# Reshaping a minibinder against a bacterial nucleotidyltransferase domain

The target was a bacterial polymerase beta nucleotidyltransferase domain-containing protein, or possibly one domain of it: MSADTAFGLSPSTLQKIRDTLAQHPHVERAVVYGSRAKGNYRPGSDIDLTLHAAADAQIDHRELGDILDEIDELLLPYTVDLSVFDQLSNAELREHIERVGKVLYVRGEGVA

The starting design was a 76-residue minibinder: QSKEEKIYEAVKNIKDPYEKLVFKIEAARNPRGIFEEEREELEKKVEEMNKKLSKEELKELRKSAKKKLRELGLIQ

Computed backbone of the complex, before any changes:
């Protein structure tokens, strides 16, 4: 892995997403899955992103909508598909994420 | 005429640089791949635009961009 870009996204794009997530203390971790995690993405591929809640917290549908709205207001030229991992009803999707997912953000660590 | 061709034609007719920028952003999300080599430049321009425009002004530009895309049959 080179030291240039992660997930096929610029450092600036990644930092904007991370800064947005950092505004939400209920979010412990964010994981990219799908083509950008597997490395077979196209330049315009969606950003498939799932959130893990902090211990003793929940990310309810209102907060998820707020986060999505905040990311949308960044006016990034990408579509972001945002979910909460523990709320996913599709077991095969959860298994996929566990197998191929890669961490984009961890609350309070040097990733920020 | 392809979706990409319609978008390029529409961009030529937008004179205001902020309106053009927001239109390109909204279009880049549909269809995917358009303006691929410009994505980083678009992001830089958006950062500069955000320093100069209010949230309400940005909301109006986004409405206008989506209206143009809808009129072209590119979104619902």
């Amino acid at each position: 892995m080179s030291a240039d870009t992660a997930f096929g996204l610029s450092p600036s794009t990644l930092q904007k997403i991370r800064d947005t997530l950092a505004q939400h203390p209920h979010v412990e971790r964010a994981v990219v899955y799908g083509s950008r995690a597997k490395g077979n993405y196209r330049p315009g591929s969606d950003i498939d992103l799932t959130l893990h809640a902090a211990a003793d917290a929940q990310i309810d549908h209102r907060e998820l909508g707020d986060i999505l709205d905040e990311i949308d207001e960044l006016l990034l030229p990408y579509t972001v598909d945002l979910s909460v991992f523990d709320q996913l009803s599709n077991a095969e999707l959860r298994e996929h994420i566990e197998r191929v997912g890669k961490v984009l953000y961890v609350r309070g660590e040097g990733v920020a | 005429q392809s979706k990409e061709e319609k978008i390029y034609e529409a961009v030529k007719n937008i004179k205001d640089p902020y309106e053009k920028l927001v239109f390109k952003i909204e279009a880049a999300r549909n269809p995917r791949g358009i303006f691929e080599e410009e994505r980083e430049e678009l992001e830089k321009k958006v950062e500069e635009m955000n320093k100069k425009l209010s949230k309400e002004e940005l909301k109006e530009l986004r409405k206008s961009a989506k209206k143009k895309l809808r009129e072209l049959g590119l979104i619902q």

The site centered on the target stretch from D72 to Y78, where a helix gives way to a loop. It offered an acidic side chain at D72, nonpolar surface at L75, P77 and Y78, and backbone groups available for hydrogen bonds. Nearby lay two more target segments, G8 to K16 and R42 to D46. The binder faced this surface with its second, third and fourth helices.

Each trial made one or more replacements in the parent sequence, meaning the best design up to that point. All structures and binding effects described here were computed, not measured in a laboratory.

## 1. R29->M + R62->K

Both binder arginines formed salt bridges with target D72. R29, in helix 2, also hydrogen-bonded to the target backbone at D72 and L76, while R62, in helix 4, rested against target L75. Applied to this binder, the pair was predicted to be detrimental to binding.

The variant had no reliable bound structure, so its contacts could not be read. Methionine cannot reproduce arginine's polar bonds, which is a plausible cause, but the lysine may also have contributed.

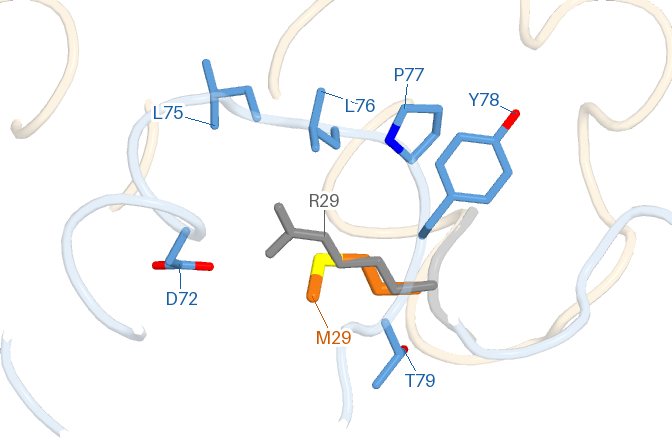
R29->M near target D72 and L75 to T79, with the old side chain in gray, the new one in orange and target residues in blue. Here and below, any dashes link polar atoms that lie close in one sampled model; the text goes by what most predictions agree on, which may be fewer bonds.

## 2. E43->A

Binder E43, in helix 3, hydrogen-bonded to target T13 and lay against P77. With alanine there, predicted affinity improved greatly over the parent sequence, and the replacement was carried forward.

A43 kept the contact with target P77 and gave up the hydrogen bond. Along the same helix, binder E36 gained contacts with target R42 and the G44 backbone, and binder E40 reached target L9. Removing a bulky, charged group probably let helix 3 settle more closely against the target.

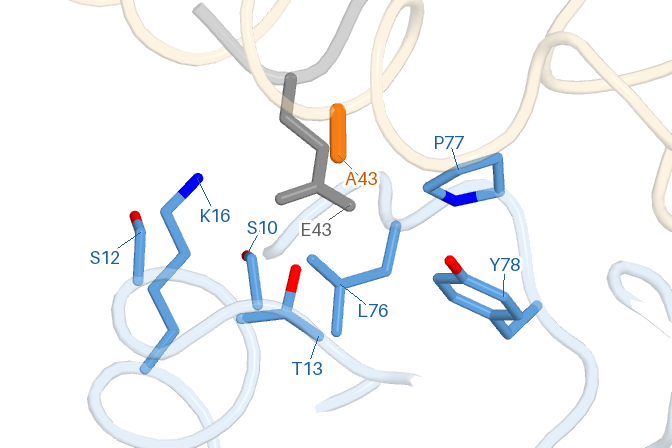
E43->A, shown with target T13, P77 and their neighbors.

## 3. E40->H

Binder E40, in helix 3, touched target L9 and made hydrogen bonds to S10, T13 and Y78. For the histidine variant, the interface was predicted to bind worse.

H40 made a hydrogen bond to the backbone of target G8 in place of that network, and binder E47 lost contact with target K16. The rigid ring may have fitted this polar patch less well than the flexible glutamate.

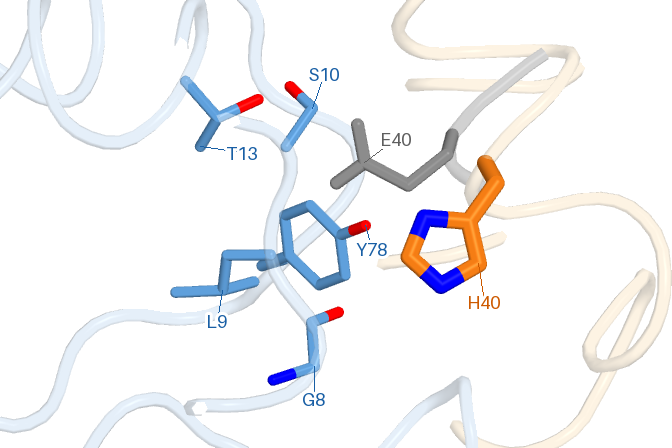
E40->H beside target G8, L9, S10, T13 and Y78.

## 4. E36->R

Binder E36, in helix 3, lay along target R42, P43 and G44, with a salt bridge to R42 and a hydrogen bond to the G44 backbone. In comparison to the parent sequence, the binder carrying E36->R showed a large loss of predicted affinity.

R36 only grazed target P43 and G44. Reversing the charge removed both polar interactions and put a positive group near the target's arginine, which likely explains the loss.

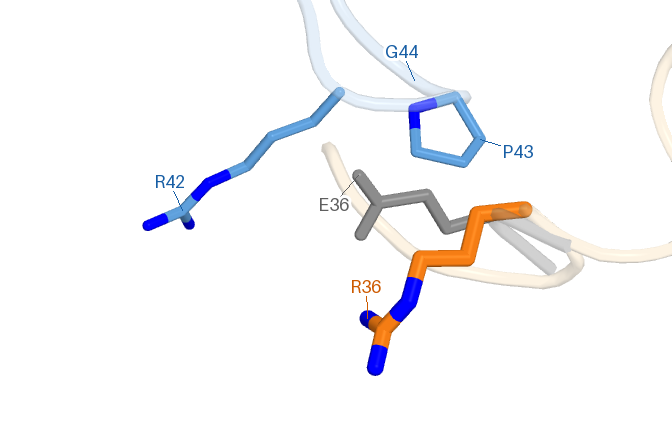
E36->R and the target loop residues R42, P43 and G44.

## 5. R39->Q

Binder R39, in helix 3, pressed against target G44, P77 and Y78 and hydrogen-bonded to the P77 backbone. Glutamine here was predicted to be highly detrimental to binding.

Q39 preserved the hydrogen bond but not the packing, and binder E36 lost contacts with target R42 and G44. Arginine's long side chain apparently supplied surface contact and support for its neighbor that the hydrogen bond alone could not replace.

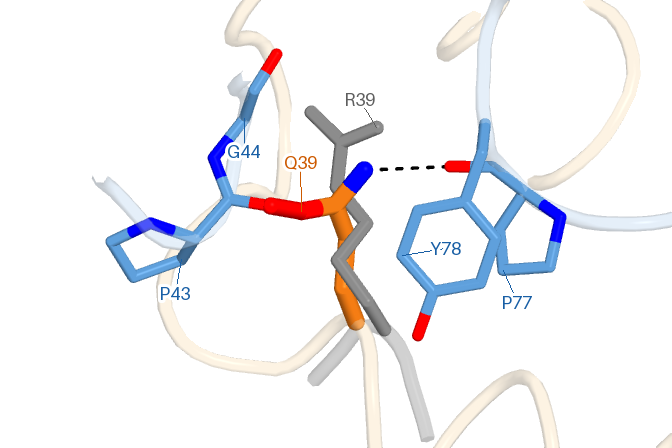
R39->Q with target P43, G44, P77 and Y78.

## 6. R32->N + A43->M

Binder R32, in a loop, formed a salt bridge with target D46, and binder A43 sat against target P77. After both replacements, predicted affinity was sharply diminished versus the parent sequence.

N32 made no lasting contact, while M43 still touched target P77. Binder A28, R29 and E47 picked up contacts, but E36 lost its hold on target R42 and G44. Renewed bulk at position 43 may have undone the fit that alanine allowed, although its effect cannot be separated from that of the lost salt bridge.

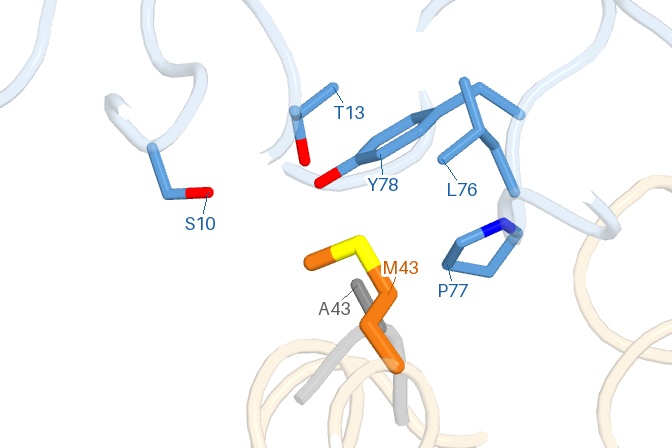
A43->M among target S10, T13, L76, P77 and Y78.

## 7. E26->K + E40->K

Binder E26, in helix 2, only brushed target L75, whereas binder E40 hydrogen-bonded to target S10, T13 and Y78. For this double variant, the modelled interface bound far worse.

K26 formed a salt bridge with target D72, but K40 found no steady partner. Binder E36 came away from target R42, P43 and G44, even as binder V22 and E47 gained contacts. Disturbing helix 3 seems to have cost more than the new contacts returned, though neither replacement was tested alone.

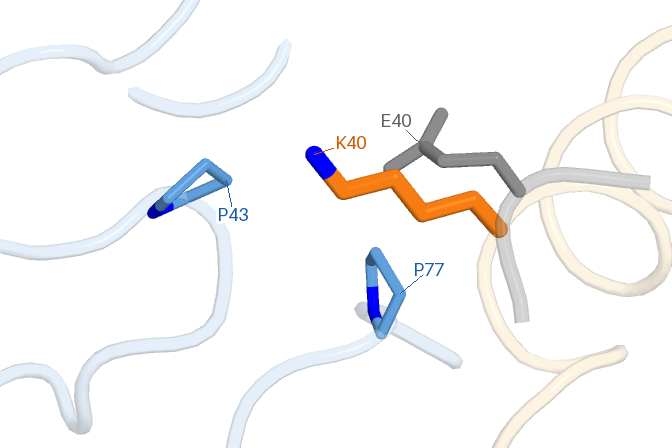
E40->K near target P43 and P77, with the old binder superimposed on the new pose.

## 8. I25->M

Binder I25, in helix 2, made nonpolar contact with target L75 and P77. Compared with the parent sequence, the binder carrying methionine showed a loss of predicted affinity.

M25 touched both residues and also target L76, and the backbone of binder R29 gained a hydrogen bond to target T79. These contacts do not explain the loss. One possibility is that a flexible methionine costs more to hold in place than a branched side chain.

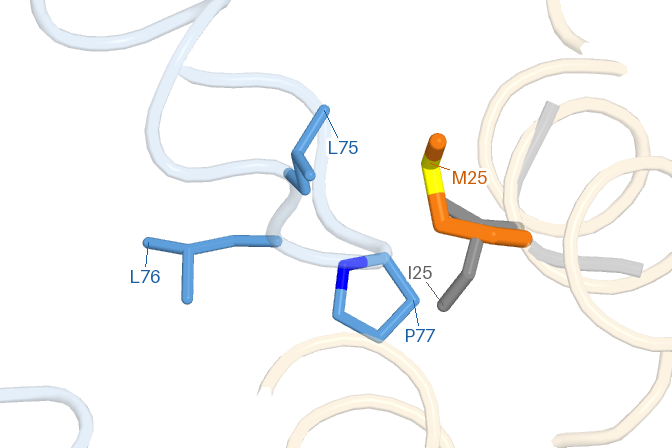
I25->M against target L75, L76 and P77.

## 9. A43->K

The methyl group of binder A43 rested on target P77. Applied to this binder, A43->K was predicted to be strongly detrimental to binding.

No dependable pose emerged for the variant. Still, glutamate and lysine had now each fared much worse than alanine despite their opposite charges, which suggests that this spot had little room for a long, charged side chain.

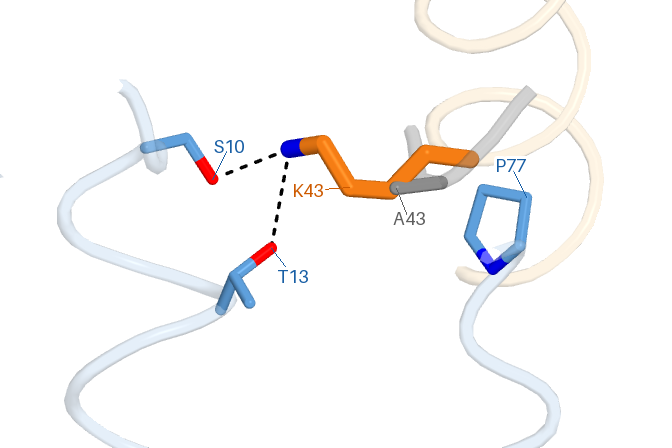
A43->K with target S10, T13 and P77.

## 10. R29->L + R39->V

Binder R29 bonded to target D72 and the L76 backbone. Binder R39 covered target G44, P77 and Y78 and bonded to the P77 backbone. With both made nonpolar, computed affinity fell below that of the parent sequence.

L29 and V39 each lay against target P77 and Y78, but the arginines' polar bonds were gone. Binder E36 and E40 also lost hydrogen bonds, to target G44 and S10 respectively. Nonpolar contact alone appeared to be an incomplete substitute for at least one of the arginines.

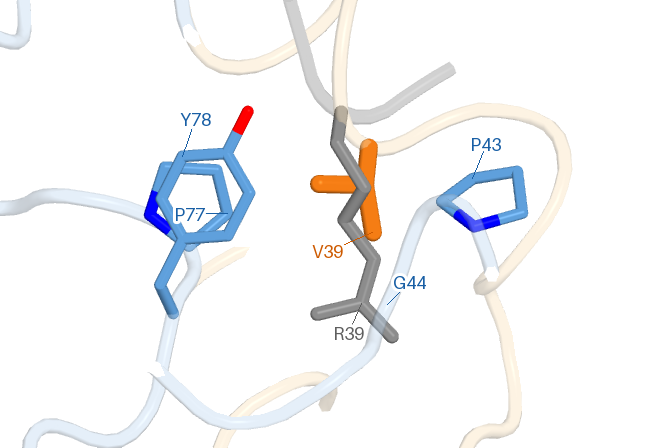
R39->V beside target P43, G44, P77 and Y78.

## 11. V22->I + A43->W

Binder V22, in helix 2, made glancing contact with target L75, and binder A43 touched target P77. This variant's interface was expected to bind far worse.

I22 had no stable contact. W43 left target P77 for K16 and L76 and hydrogen-bonded to S12, while binder E36 and E40 lost packing against the target. The large ring probably displaced helix 3, in keeping with the other large residues at position 43, though a contribution from I22 cannot be excluded.

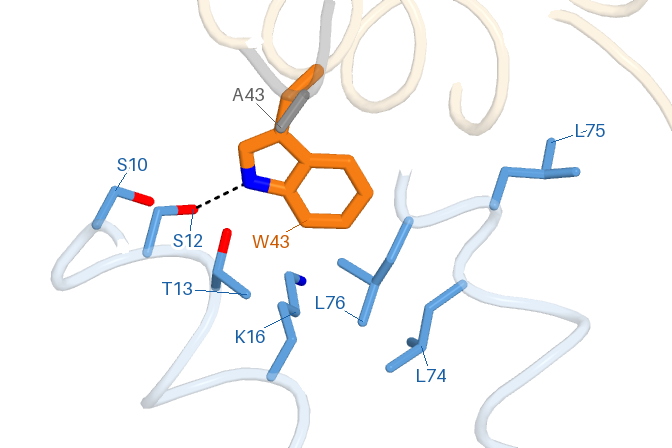
A43->W, shown with target S12, K16, L76 and nearby residues.

## 12. R62->Q

Binder R62 made a salt bridge with target D72, hydrogen-bonded to its backbone and leaned on L75. In comparison to the parent sequence, the binder carrying R62->Q showed a gain in predicted affinity, and it became the new parent sequence.

Q62 kept the backbone bond and the L75 contact, and it exchanged the salt bridge for a hydrogen bond. Elsewhere, binder V22 met target L75 and the binder R29 backbone bonded to target T79. Against that, binder E40 lost packing on target L9 and Y78, and binder E26 came near the like charge of target D72. The shorter, neutral amide may simply have fitted better beside D72, which already had binder R29 as a charged partner.

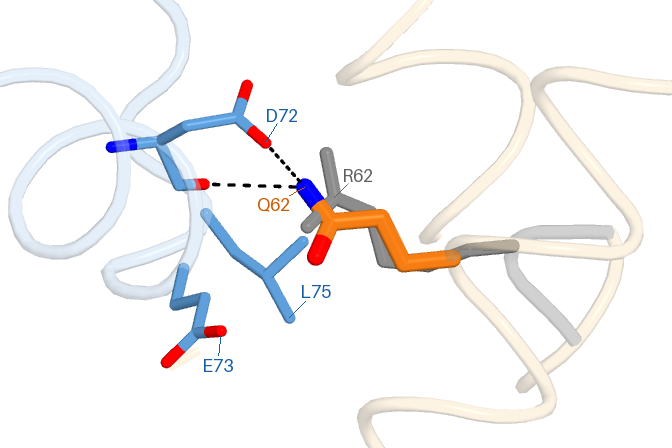
R62->Q next to target D72, E73 and L75.

## 13. E40->T

In the new parent sequence, binder E40 hydrogen-bonded to target S10. Threonine was predicted to be neutral for binding and was not kept.

T40 only skimmed target Y78. Binder R39 and L58 gained contacts with target P43 and L75 respectively, while binder R29 lost its bond to target T79 and binder V46 left L75. With glutamate already less engaged than before, there may have been little to lose.

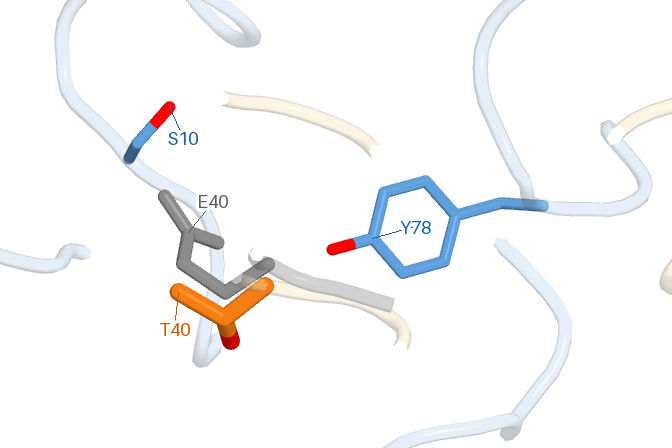
E40->T with target S10 and Y78.

## 14. E40->Q + N50->E

Binder E40 bonded to target S10, while binder N50, farther along helix 3, had no regular partner on the target. Predicted affinity improved over the parent sequence, and both replacements were carried forward.

Q40 hydrogen-bonded to the backbone of target G8, E50 formed a salt bridge with target K16, and binder V22 slipped off target L75. The new charge pair is an appealing explanation, since histidine had reached G8 without benefit, but neither replacement was isolated.

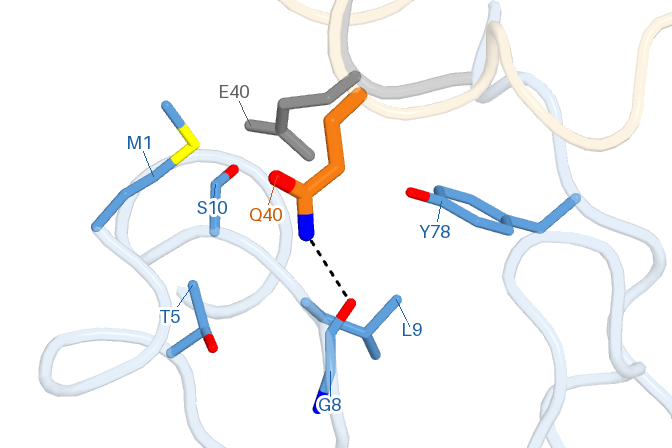
E40->Q among target M1, T5, G8, L9, S10 and Y78.

## 15. I25->V

Binder I25 lay against target L75 and P77. For the valine variant, the modelled interface bound about as well as before, and isoleucine stayed.

V25 held the same contacts with one carbon fewer. Together with the methionine result, this suggests that a compact, branched shape mattered more here than reach.

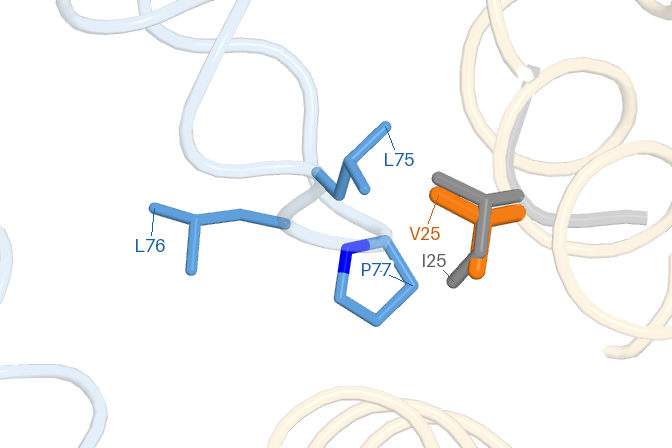
I25->V beside target L75, L76 and P77.

## 16. L42->I

Binder L42, in helix 3, touched target P77. Relative to the parent sequence, the binder carrying isoleucine showed a loss of computed affinity.

I42 still touched P77, and binder L58 gained contact with target L75, so the contacts offer no clear cause. Branching next to the backbone generally suits a helix less well, which may have played a part.

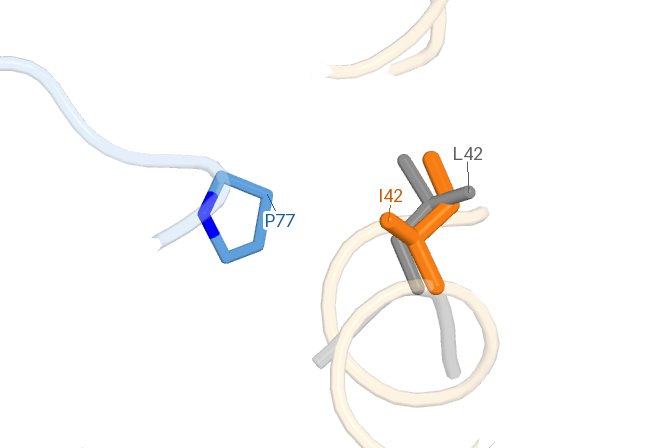
L42->I and target P77.

## 17. Q62->K

Binder Q62 hydrogen-bonded to the side chain and backbone of target D72 and rested on L75. Applied to this binder, Q62->K was predicted to be very detrimental to binding.

K62 kept the backbone bond and the L75 contact and made a salt bridge with D72, while binder L42 lost contact with target P77. Those changes hardly account for so large a drop. Both arginine and lysine trailed glutamine, however, so a long, positive side chain seems to have been a poorer match here.

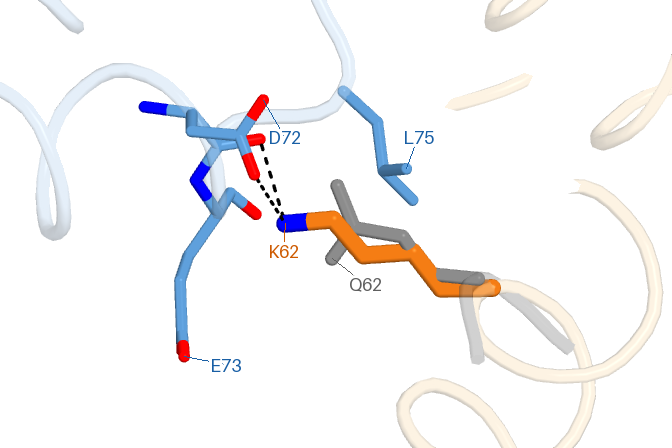
Q62->K near target D72, E73 and L75.

## 18. Q40->L + V46->A

Binder Q40 bonded to the backbone of target G8, and binder V46, in helix 3, contacted target L75. Predicted affinity was retained from the parent sequence, which stayed unchanged.

L40 settled against target L9 and S10, while A46 scarcely reached L75. Binder A28 and L58 gained contacts with target P77 and L75 respectively, and binder R29 lost its bond to target T79. The new nonpolar contacts may have balanced the losses.

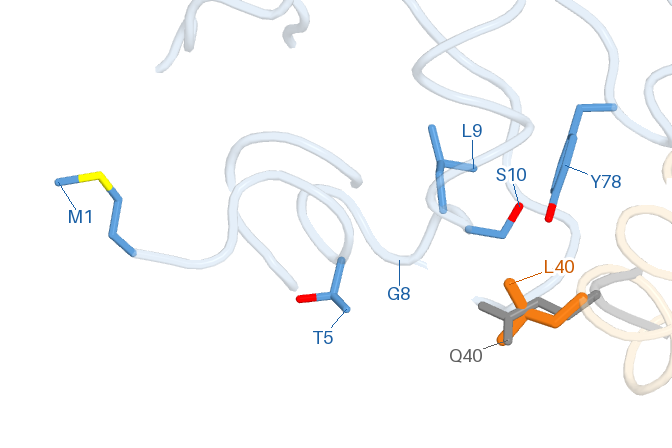
Q40->L, shown with target G8, L9, S10 and surrounding residues.

## 19. K59->Q

Binder K59, in helix 4, was only in faint contact with target E73. The glutamine variant was predicted to bind no differently and was not adopted.

Q59 touched E73 just as lightly. The position probably lay too far toward the rim for its charge to matter much.

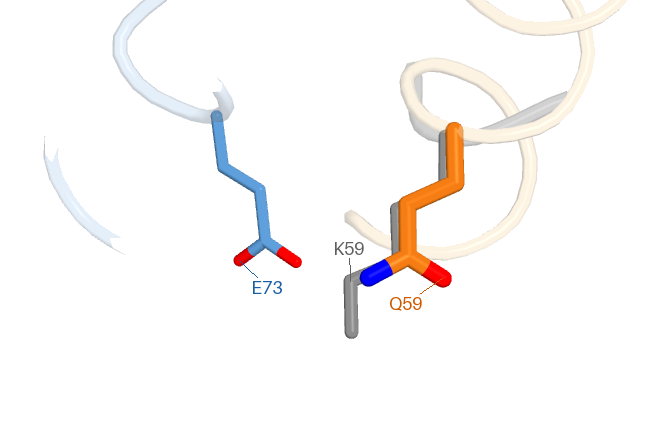
K59->Q beside target E73.

## The final design and what the target wants

The best design came from trial 14 and carried E40->Q + E43->A + N50->E + R62->Q. It had a confidently modelled interface and was predicted to bind far better than the starting design.

Final sequence: QSKEEKIYEAVKNIKDPYEKLVFKIEAARNPRGIFEEERQELAKKVEEMEKKLSKEELKELQKSAKKKLRELGLIQ

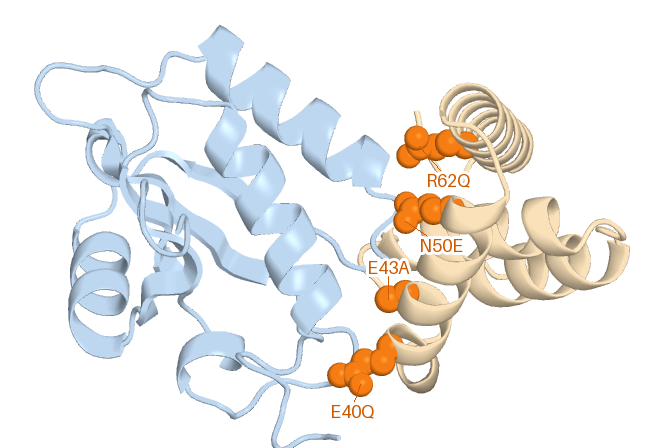
The whole final complex, with the target in pale blue, the binder in pale orange and the side chains that differ from the start as orange spheres.

The predictions favor a binder that fits closely around target L75 and P77. That calls for a very small residue at binder position 43, isoleucine or valine at 25, and leucine at 42. Around this center, they favor arginine at binder 39, which combines packing with a bond to the target backbone, and glutamate at binder 36, facing target R42. Binder R29 also looks worth keeping for its bonds to target D72 and L76, although it was only replaced in pairs.

At binder 62, neutral glutamine is preferred even though it faces an acid. Glutamate at binder 50 may help by pairing with target K16. Binder 59 accepted glutamine for lysine, and in the later designs position 40 accepted threonine or, alongside other replacements, glutamine or leucine.

On the binder, the predictions argue most strongly against bulk at 43, a positive charge at 36, shortening 39 to glutamine, and lysine at 62. They also disfavor methionine at 25, isoleucine at 42, and histidine or possibly lysine at 40. An added salt bridge was no guarantee of a predicted gain, especially when helix 3 lost contacts in the process.